Edits to a minibinder against a DUF4065 protein

The target is a DUF4065 domain-containing protein from Parasutterella.

Target sequence: MYKEQTAAQVAAYFLWKAKRPVKYIKIMKLMYFSEREFLLSHGSRLTGDELFSLPYGPVLSNTLDRFHIIDLDPYWSKWIECNAQNMFSLKKGDFTINSFDHLSDAAIKILDRVYEKYGRYDAFDLVDLTHTCEHCPEWQNPGRSRLPLKIEDILRNHGRDQRQTDAIMKSLQEQDEYDKLIADLIS

Starting binder sequence: QLSRAERKERYLAEFREMAAELEASVALASALGSDASDDELEEAASLLREIRDIVEDIEDDDDDDRRRR

Structure prediction before any mutation:
Amino acid sequence: MYKEQTAAQVAAYFLWKAKRPVKYIKIMKLMYFSEREFLLSHGSRLTGDELFSLPYGPVLSNTLDRFHIIDLDPYWSKWIECNAQNMFSLKKGDFTINSFDHLSDAAIKILDRVYEKYGRYDAFDLVDLTHTCEHCPEWQNPGRSRLPLKIEDILRNHGRDQRQTDAIMKSLQEQDEYDKLIADLIS
Amino acid sequence: QLSRAERKERYLAEFREMAAELEASVALASALGSDASDDELEEAASLLREIRDIVEDIEDDDDDDRRRR
């Protein structure tokens, strides 16, 4: 289940770290690596988004849509604005680490690790490296389309055997059932 | 082994060709009315928009780097 506020805050966190406008594809790649790293480190979903292989690399599907409607979305528009050059910035405010109240300490550690590793790359570099086995072995060329990027394929391409993969998939199913229960209770 | 600049030009050429093909597909489906499913048309139009945005982002990075030296 997509966690709207968490996703908005992950994007905002990277903009806060960057301290300047950022092209959306760079934010998208950083968020993909964050989702992947959180899965690999904790067996958990960070944003709960759907993952796809696109011709220009992996993407988060609901997050992609939010960048196109950012001024209309009630959660994203509180944090992020888009300029005339299709670059994204954190809105003006006195943000501190405590402002990110939908990001756990574990999430922030993952985001910091991702930013340290990938934050220095420009948009082309990130598109390019997500087409390599070194950085994104799970990406599959979809041609002129898109392909679902399966969690099982991420796990196997990053050193999890079948027993480990099955255990993580079961844990994710239990987390999804819990999230659905909570969503139903507050709807 | 291709250089970074050569890889970049290959990606740009490929994405531009993909955008042209997607644009033609969307235009044909629109001219024929509802013959294509609404979902398929929306997916093609969305991908076209994304490919165009990627081309712009990749081109702008080079220009920005040169100007900031």
């Amino acid at each position: 289940m997509y966690k709207e506020q968490t996703a908005a805050q992950v994007a905002a966190y990277f903009l806060w770290k960057a301290k300047r406008p950022v092209k959306y594809i760079k934010i998208m790649k950083l968020m993909y690596f964050s989702e992947r790293e959180f899965l690999l480190s904790h067996g958990s979903r960070l944003t709960g988004d759907e993952l796809f292989s696109l011709p220009y690399g992996p993407v988060l599907s609901n997050t992609l849509d939010r960048f196109h409607i950012i001024d209309l979305d009630p959660y994203w528009s509180k944090w992020i604005e888009c300029n005339a050059q299709n670059m994204f910035s954190l809105k003006k405010g006195d943000f501190t680490i405590n402002s990110f109240d939908h990001l756990s300490d574990a999430a922030i550690k993952i985001l910091d690790r991702v930013y340290e590793k990938y934050g220095r790359y420009d948009a082309f570099d990130l598109v390019d490296l997500t087409h390599t086995c070194e950085h994104c072995p799970e990406w599959q060329n979809p041609g002129r389309s898109r392909l679902p990027l399966k969690i099982e394929d991420i796990l196997r391409n990053h050193g999890r055997d079948q027993r480990q993969t099955d255990a993580i998939m079961k844990s994710l199913q239990e987390q999804d059932e819990y999230d659905k229960l909570i969503a139903d209770l507050i709807s | 082994q291709l250089s970074r600049a050569e890889r970049k030009e290959r990606y740009l050429a490929e994405f531009r060709e993909m955008a042209a093909e997607l644009e033609a597909s969307v235009a044909l489906a629109s001219a024929l009315g509802s013959d294509a499913s609404d979902d398929e048309l929306e997916e093609a139009a969305s991908l076209l928009r994304e490919i165009r945005d990627i081309v712009e982002d990749i081109e702008d990075d080079d220009d920005d780097d040169r100007r900031r030296r």

The structures and binding changes described for each variant are computed predictions, not measurements.

1. The sequence containing L47I and I54Y is predicted to bind far more loosely than the starting design, which remains the incumbent. On the binder's second helix, Leu47 lies against target Pro55, Arg144 and Ser145, whereas isoleucine reaches only Ser145. Tyr54 keeps target Ile25 and Tyr56 and adds Val127, which binder Phe15 loses. Either lost packing at 47 or crowding at 54 could be responsible.

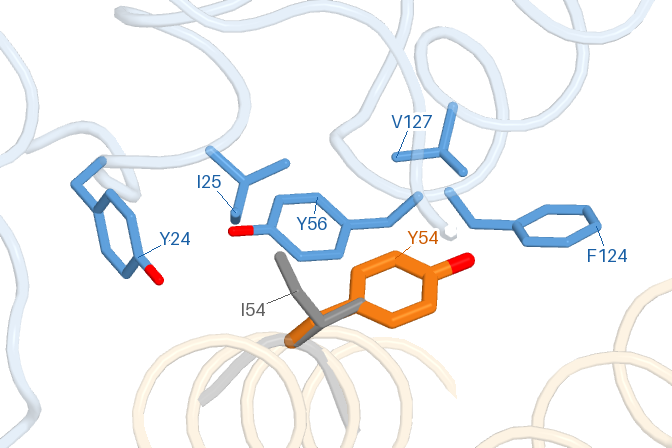
I54Y beside target Ile25, Tyr56 and Val127, with the old side chain in gray, the new one in orange and target residues in blue. These views use one predicted model apiece and draw its polar contacts as dashes; the description keeps to bonds found in a majority of the models.

2. The variant with Y11D and D60E is judged about equivalent to the incumbent in predicted binding, and is not kept. Tyr11, on the first helix, touches target Phe124, Asp128 and His131 and hydrogen-bonds to Asp128. Aspartate retains only the Phe124 packing and puts a negative charge near Asp128. Binder Glu60, meanwhile, gains a salt bridge to target Lys23, which may offset the loss.

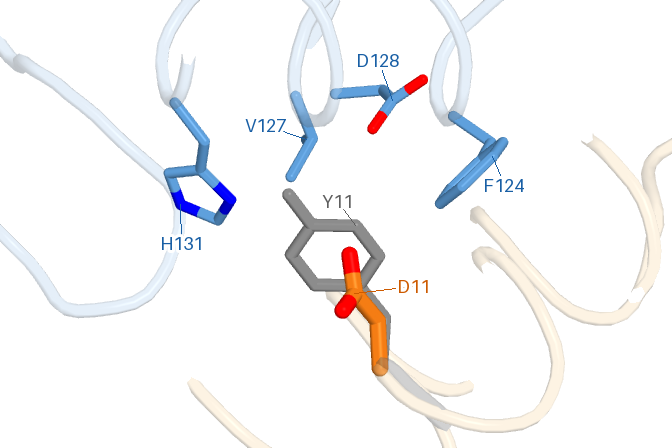
Y11D with target Phe124, Val127, Asp128 and His131.

3. If R49Q and E50F are introduced, binding is expected to weaken, so the incumbent stays. On the second helix, Gln49 settles against target His68, which the arginine only grazes. Phe50 preserves the packing with target Tyr56 and Leu64 but cannot make the glutamate's hydrogen bonds to Tyr24 and His68. Those bonds are the likelier cost, although the edits are not separated.

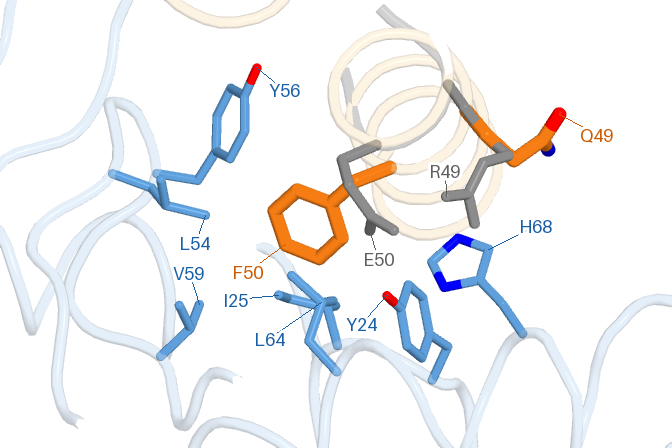
R49Q and E50F among target Tyr24, Tyr56, Leu64 and His68.

4. With E50R alone, the binder is predicted to hold the target far more loosely, and the edit is dropped. The variant cannot be placed reliably, so its contacts are unknown. A long, positive side chain is presumably a poor substitute for a carboxylate that can accept hydrogen bonds from target Tyr24 and His68.

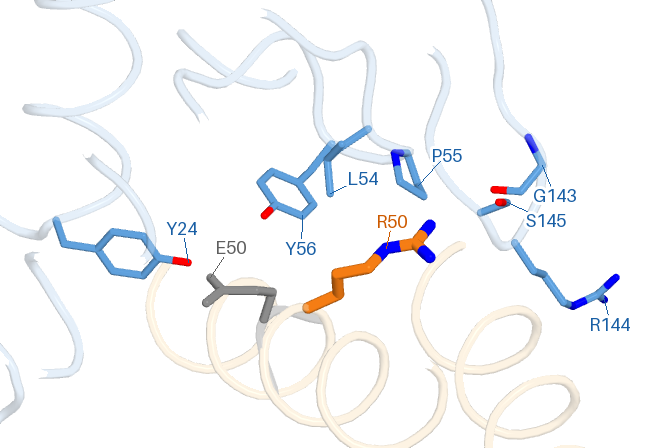
E50R laid onto the incumbent's pose, with target Tyr24, Pro55, Tyr56 and Arg144.

5. Set against the incumbent, the Y11N variant has much worse predicted binding and is discarded. It removes the ring that lies on target Phe124, Asp128 and His131, and no dependable bound arrangement emerges. Ring loss cannot be the whole explanation, since aspartate is tolerated here alongside D60E. That partner edit may compensate, but the contacts do not settle the difference.

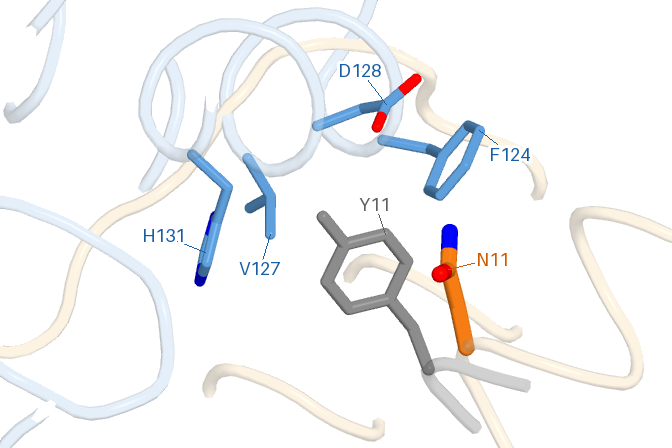
Y11N superimposed on the incumbent's pose, near target Phe124, Asp128 and His131.

6. Introducing K8R and E50D is expected to leave binding about the same, and neither is carried forward. Binder residue 8 rests on target Phe124 as either lysine or arginine. The shorter Asp50 still hydrogen-bonds to target His68 and exchanges Tyr24 for Tyr56, while binder Asp53 picks up Tyr24. This polar network seems able to rearrange as long as position 50 supplies a carboxylate.

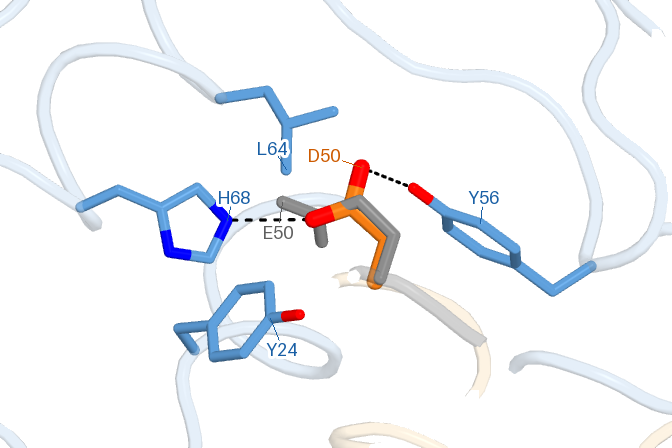
E50D with target Tyr24, Tyr56, Leu64 and His68.

7. The sequence containing R7T binds with essentially unchanged tightness in the prediction, and the incumbent stands. Binder Arg7, on the first helix, forms a salt bridge with target Asp128; threonine gives that up and leans on Phe124 instead. The bridge therefore looks dispensable in this setting.

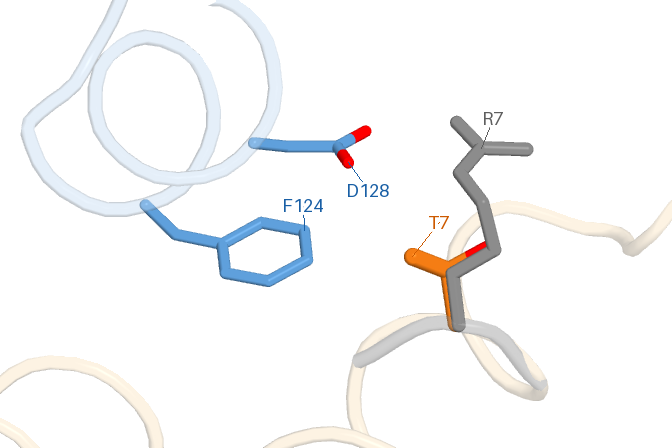
R7T beside target Phe124 and Asp128.

8. The D61I variant is judged better in predicted binding and becomes the incumbent. Asp61, late in the second helix, pairs with target Lys23 and hydrogen-bonds to the backbone of Ala123 and Phe124, but it also sits close to the acidic Asp122. Isoleucine packs against Asp122, Ala123 and Phe124, while binder Asp57 takes up a salt bridge to Lys23. Relieving the repulsion and adding nonpolar surface probably outweigh the lost hydrogen bonds.

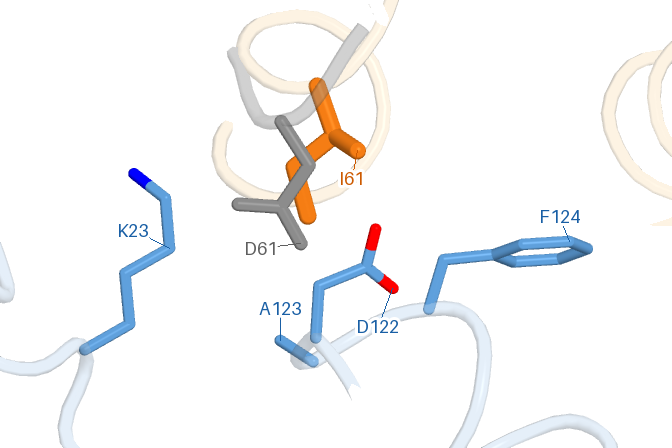
D61I among target Lys23, Asp122, Ala123 and Phe124.

9. If F15Y and E50Y are added, modelled binding weakens, and the pair is set aside. On the first helix, Tyr15 keeps the phenylalanine's contacts with target Pro55 and Tyr56 and adds a hydrogen bond to the Pro55 backbone. Tyr50 retains its packing but trades hydrogen bonds with target Tyr24, Tyr56 and His68 for one with Asp65. The earlier variants at 50 point to the missing carboxylate, though this pair cannot prove it.

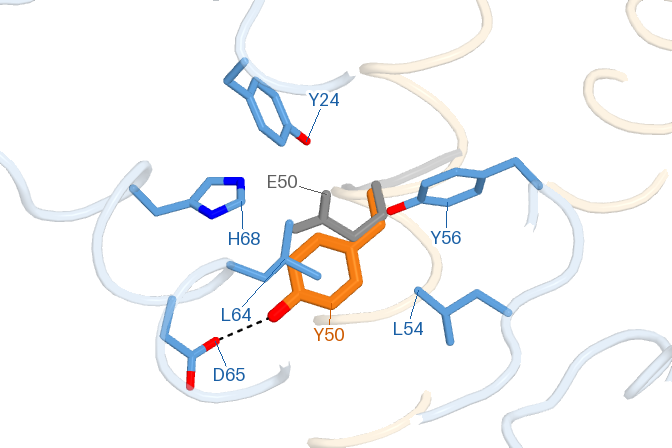
E50Y with target Tyr24, Tyr56, Leu64, Asp65 and His68.

10. The sequence carrying M18F and D60L is predicted to bind about as tightly as the incumbent and is not retained. Binder Met18 covers target Pro55 and Arg144, and phenylalanine extends that coverage to the loop residues Gly143 and Ser145. Leu60 forfeits the salt bridge that Asp60 makes to target Lys23 in the incumbent and finds no lasting partner. The effects may cancel, or both may be small.

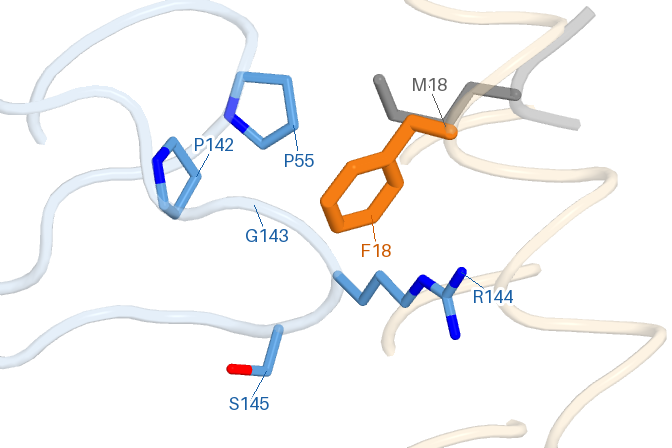
M18F against target Pro55, Gly143, Arg144 and Ser145.

11. The variant with R4H and R7I comes out far worse in computed binding and is rejected. In the incumbent, binder Arg4 bridges to target Asp122 and Asp125, and Arg7 to Asp128; the variant's placement is too uncertain to read. Since R7T is tolerated, losing Arg4, or both positive charges facing this acidic patch, is a plausible cause.

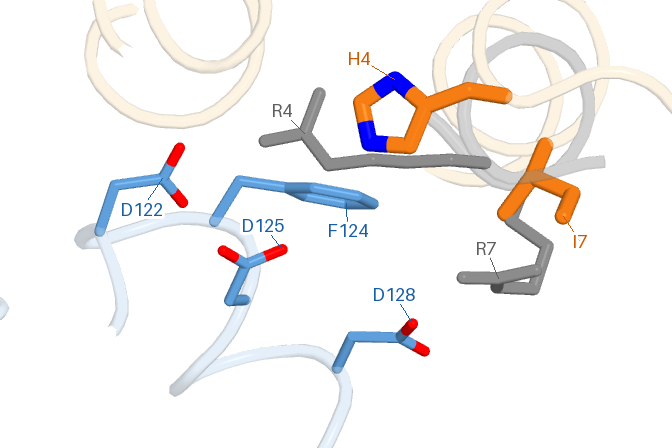
R4H and R7I laid onto the incumbent's pose, with target Asp122, Phe124, Asp125 and Asp128.

12. Once R7A and D57E are introduced, binding is expected to fall sharply, so neither is kept. Alanine cannot make Arg7's bridge to target Asp128, and glutamate lengthens a side chain that engages target Lys23 and Asn86. With no trustworthy structure, contacts cannot explain the drop. The reach of residue 57 may matter, or Arg7 may count for more in this background.

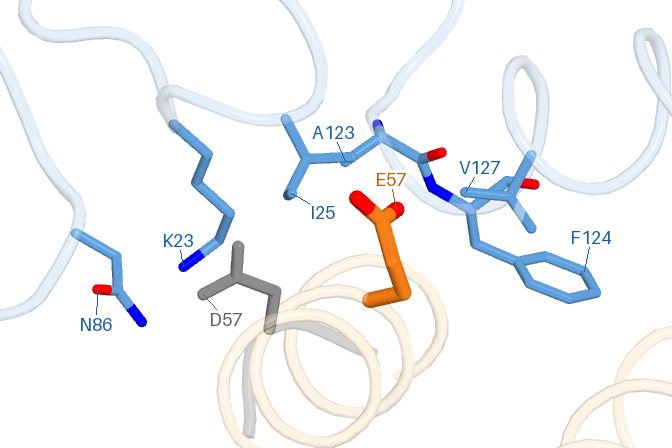
D57E superimposed on the incumbent's pose, near target Lys23, Ile25 and Asn86.

13. The sequence containing I51L is modelled as binding with much the same tightness, and isoleucine stays. Both isomers reach from the second helix to target Pro55, suggesting that this nonpolar contact is fairly indifferent to where the side chain branches.

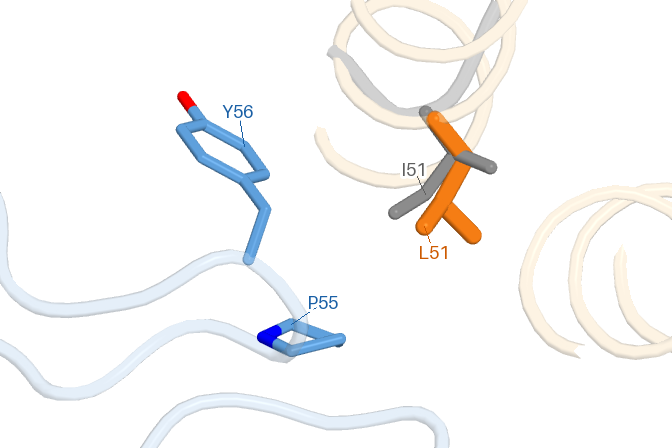
I51L beside target Pro55 and Tyr56.

14. Compared with the incumbent, the variant with I54V and I58F has better predicted binding, and both edits are carried forward. The smaller Val54 holds on to target Ile25 and Tyr56 but lets go of Val127. One helical turn along, Phe58 keeps target Phe124 and takes over Val127. Bulk may fit better at 58 than at 54, which agrees with the variant containing I54Y, but neither edit is tested alone.

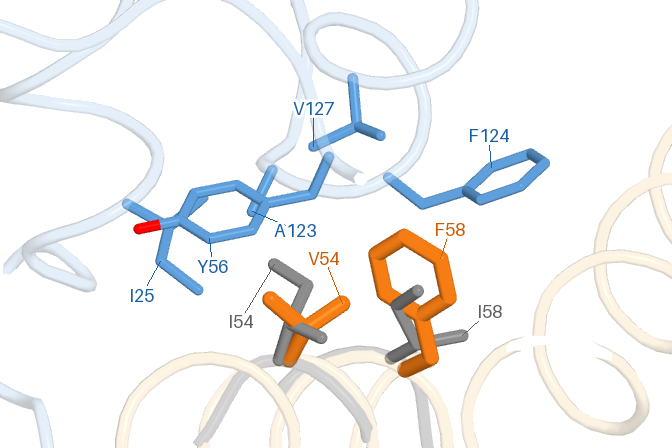
I54V and I58F with target Ile25, Tyr56, Phe124 and Val127.

15. If F58Y and R68Y are introduced, binding is predicted to weaken, and the incumbent is unchanged. Binder residue 68 has no persistent target contact before or after, and Tyr58 still touches target Phe124 and Val127. Further away, binder Glu50 loses its hydrogen bonds to target Tyr24 and His68. A hydroxyl in the nonpolar patch might shift the helix, but the local contacts do not explain the result.

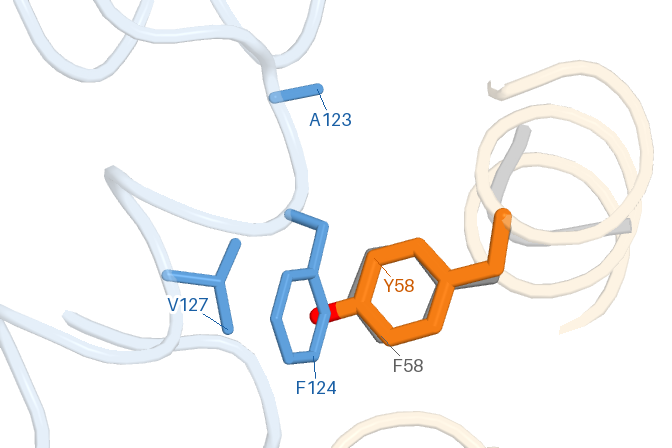
F58Y next to target Ala123, Phe124 and Val127.

16. The sequence containing K8I and F15Y is predicted to bind more tightly and becomes the incumbent. Ile8 lies on target Phe124 as the lysine does, but offers a wholly nonpolar side chain. Tyr15 again adds a hydrogen bond to the backbone of target Pro55 while packing against Pro55 and Tyr56. Either could supply the gain, and the result strengthens the suspicion that E50Y is the liability in variant 9.

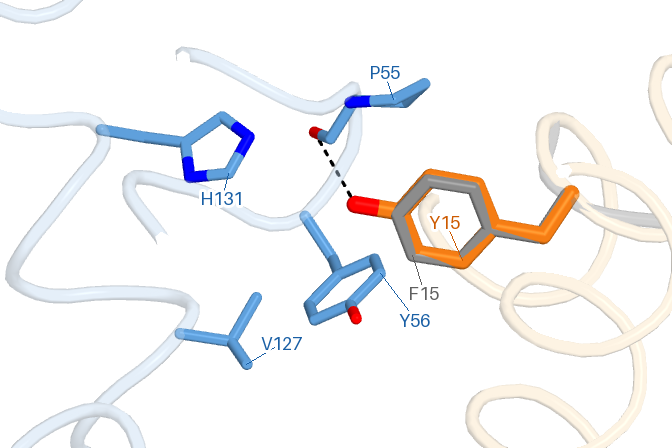
F15Y with target Pro55, Tyr56, Val127 and His131.

The best design overall carries K8I, F15Y, I54V, I58F and D61I. Its predicted binding is far better than that of the start, and its interface is modelled with confidence.

Final binder sequence: QLSRAERIERYLAEYREMAAELEASVALASALGSDASDDELEEAASLLREIRDVVEDFEDIDDDDRRRR

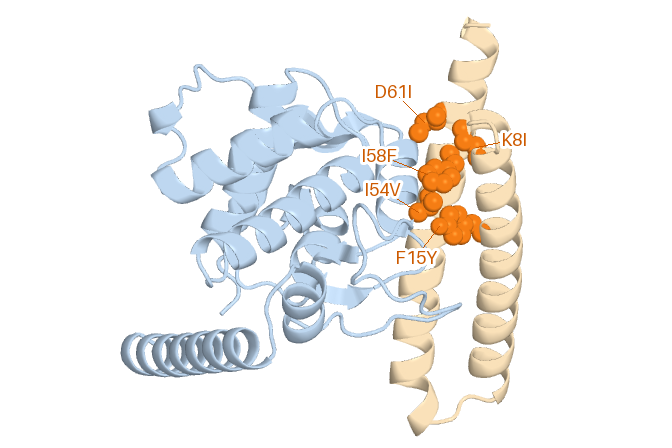
The final complex, with the target in pale blue, the binder in pale orange and side chains that differ from the start as orange spheres.

The predictions favor a binder that covers target Phe124 and Val127, together with Ile25, Pro55 and Tyr56, with well-fitted nonpolar side chains. In the best design these are isoleucines at binder positions 8 and 61, phenylalanine at 58, a compact valine at 54, and Met18, Leu47 and Ile51 around target Pro55. Tyrosines at 11 and 15 combine ring packing with hydrogen bonds.

Around that core, the predictions favor a carboxylate at binder position 50 for target Tyr24, Tyr56 and His68. They also support keeping aspartates at 57 and 60 for target Lys23, and positive charge early in the first helix, probably at 4 above all, for the target's acidic patch. They disfavor an aromatic or basic residue at 50, asparagine at 11, and an acid at 61 beside target Asp122. Tyrosine at 54 or 58 also looks best avoided, though that evidence comes only from paired edits.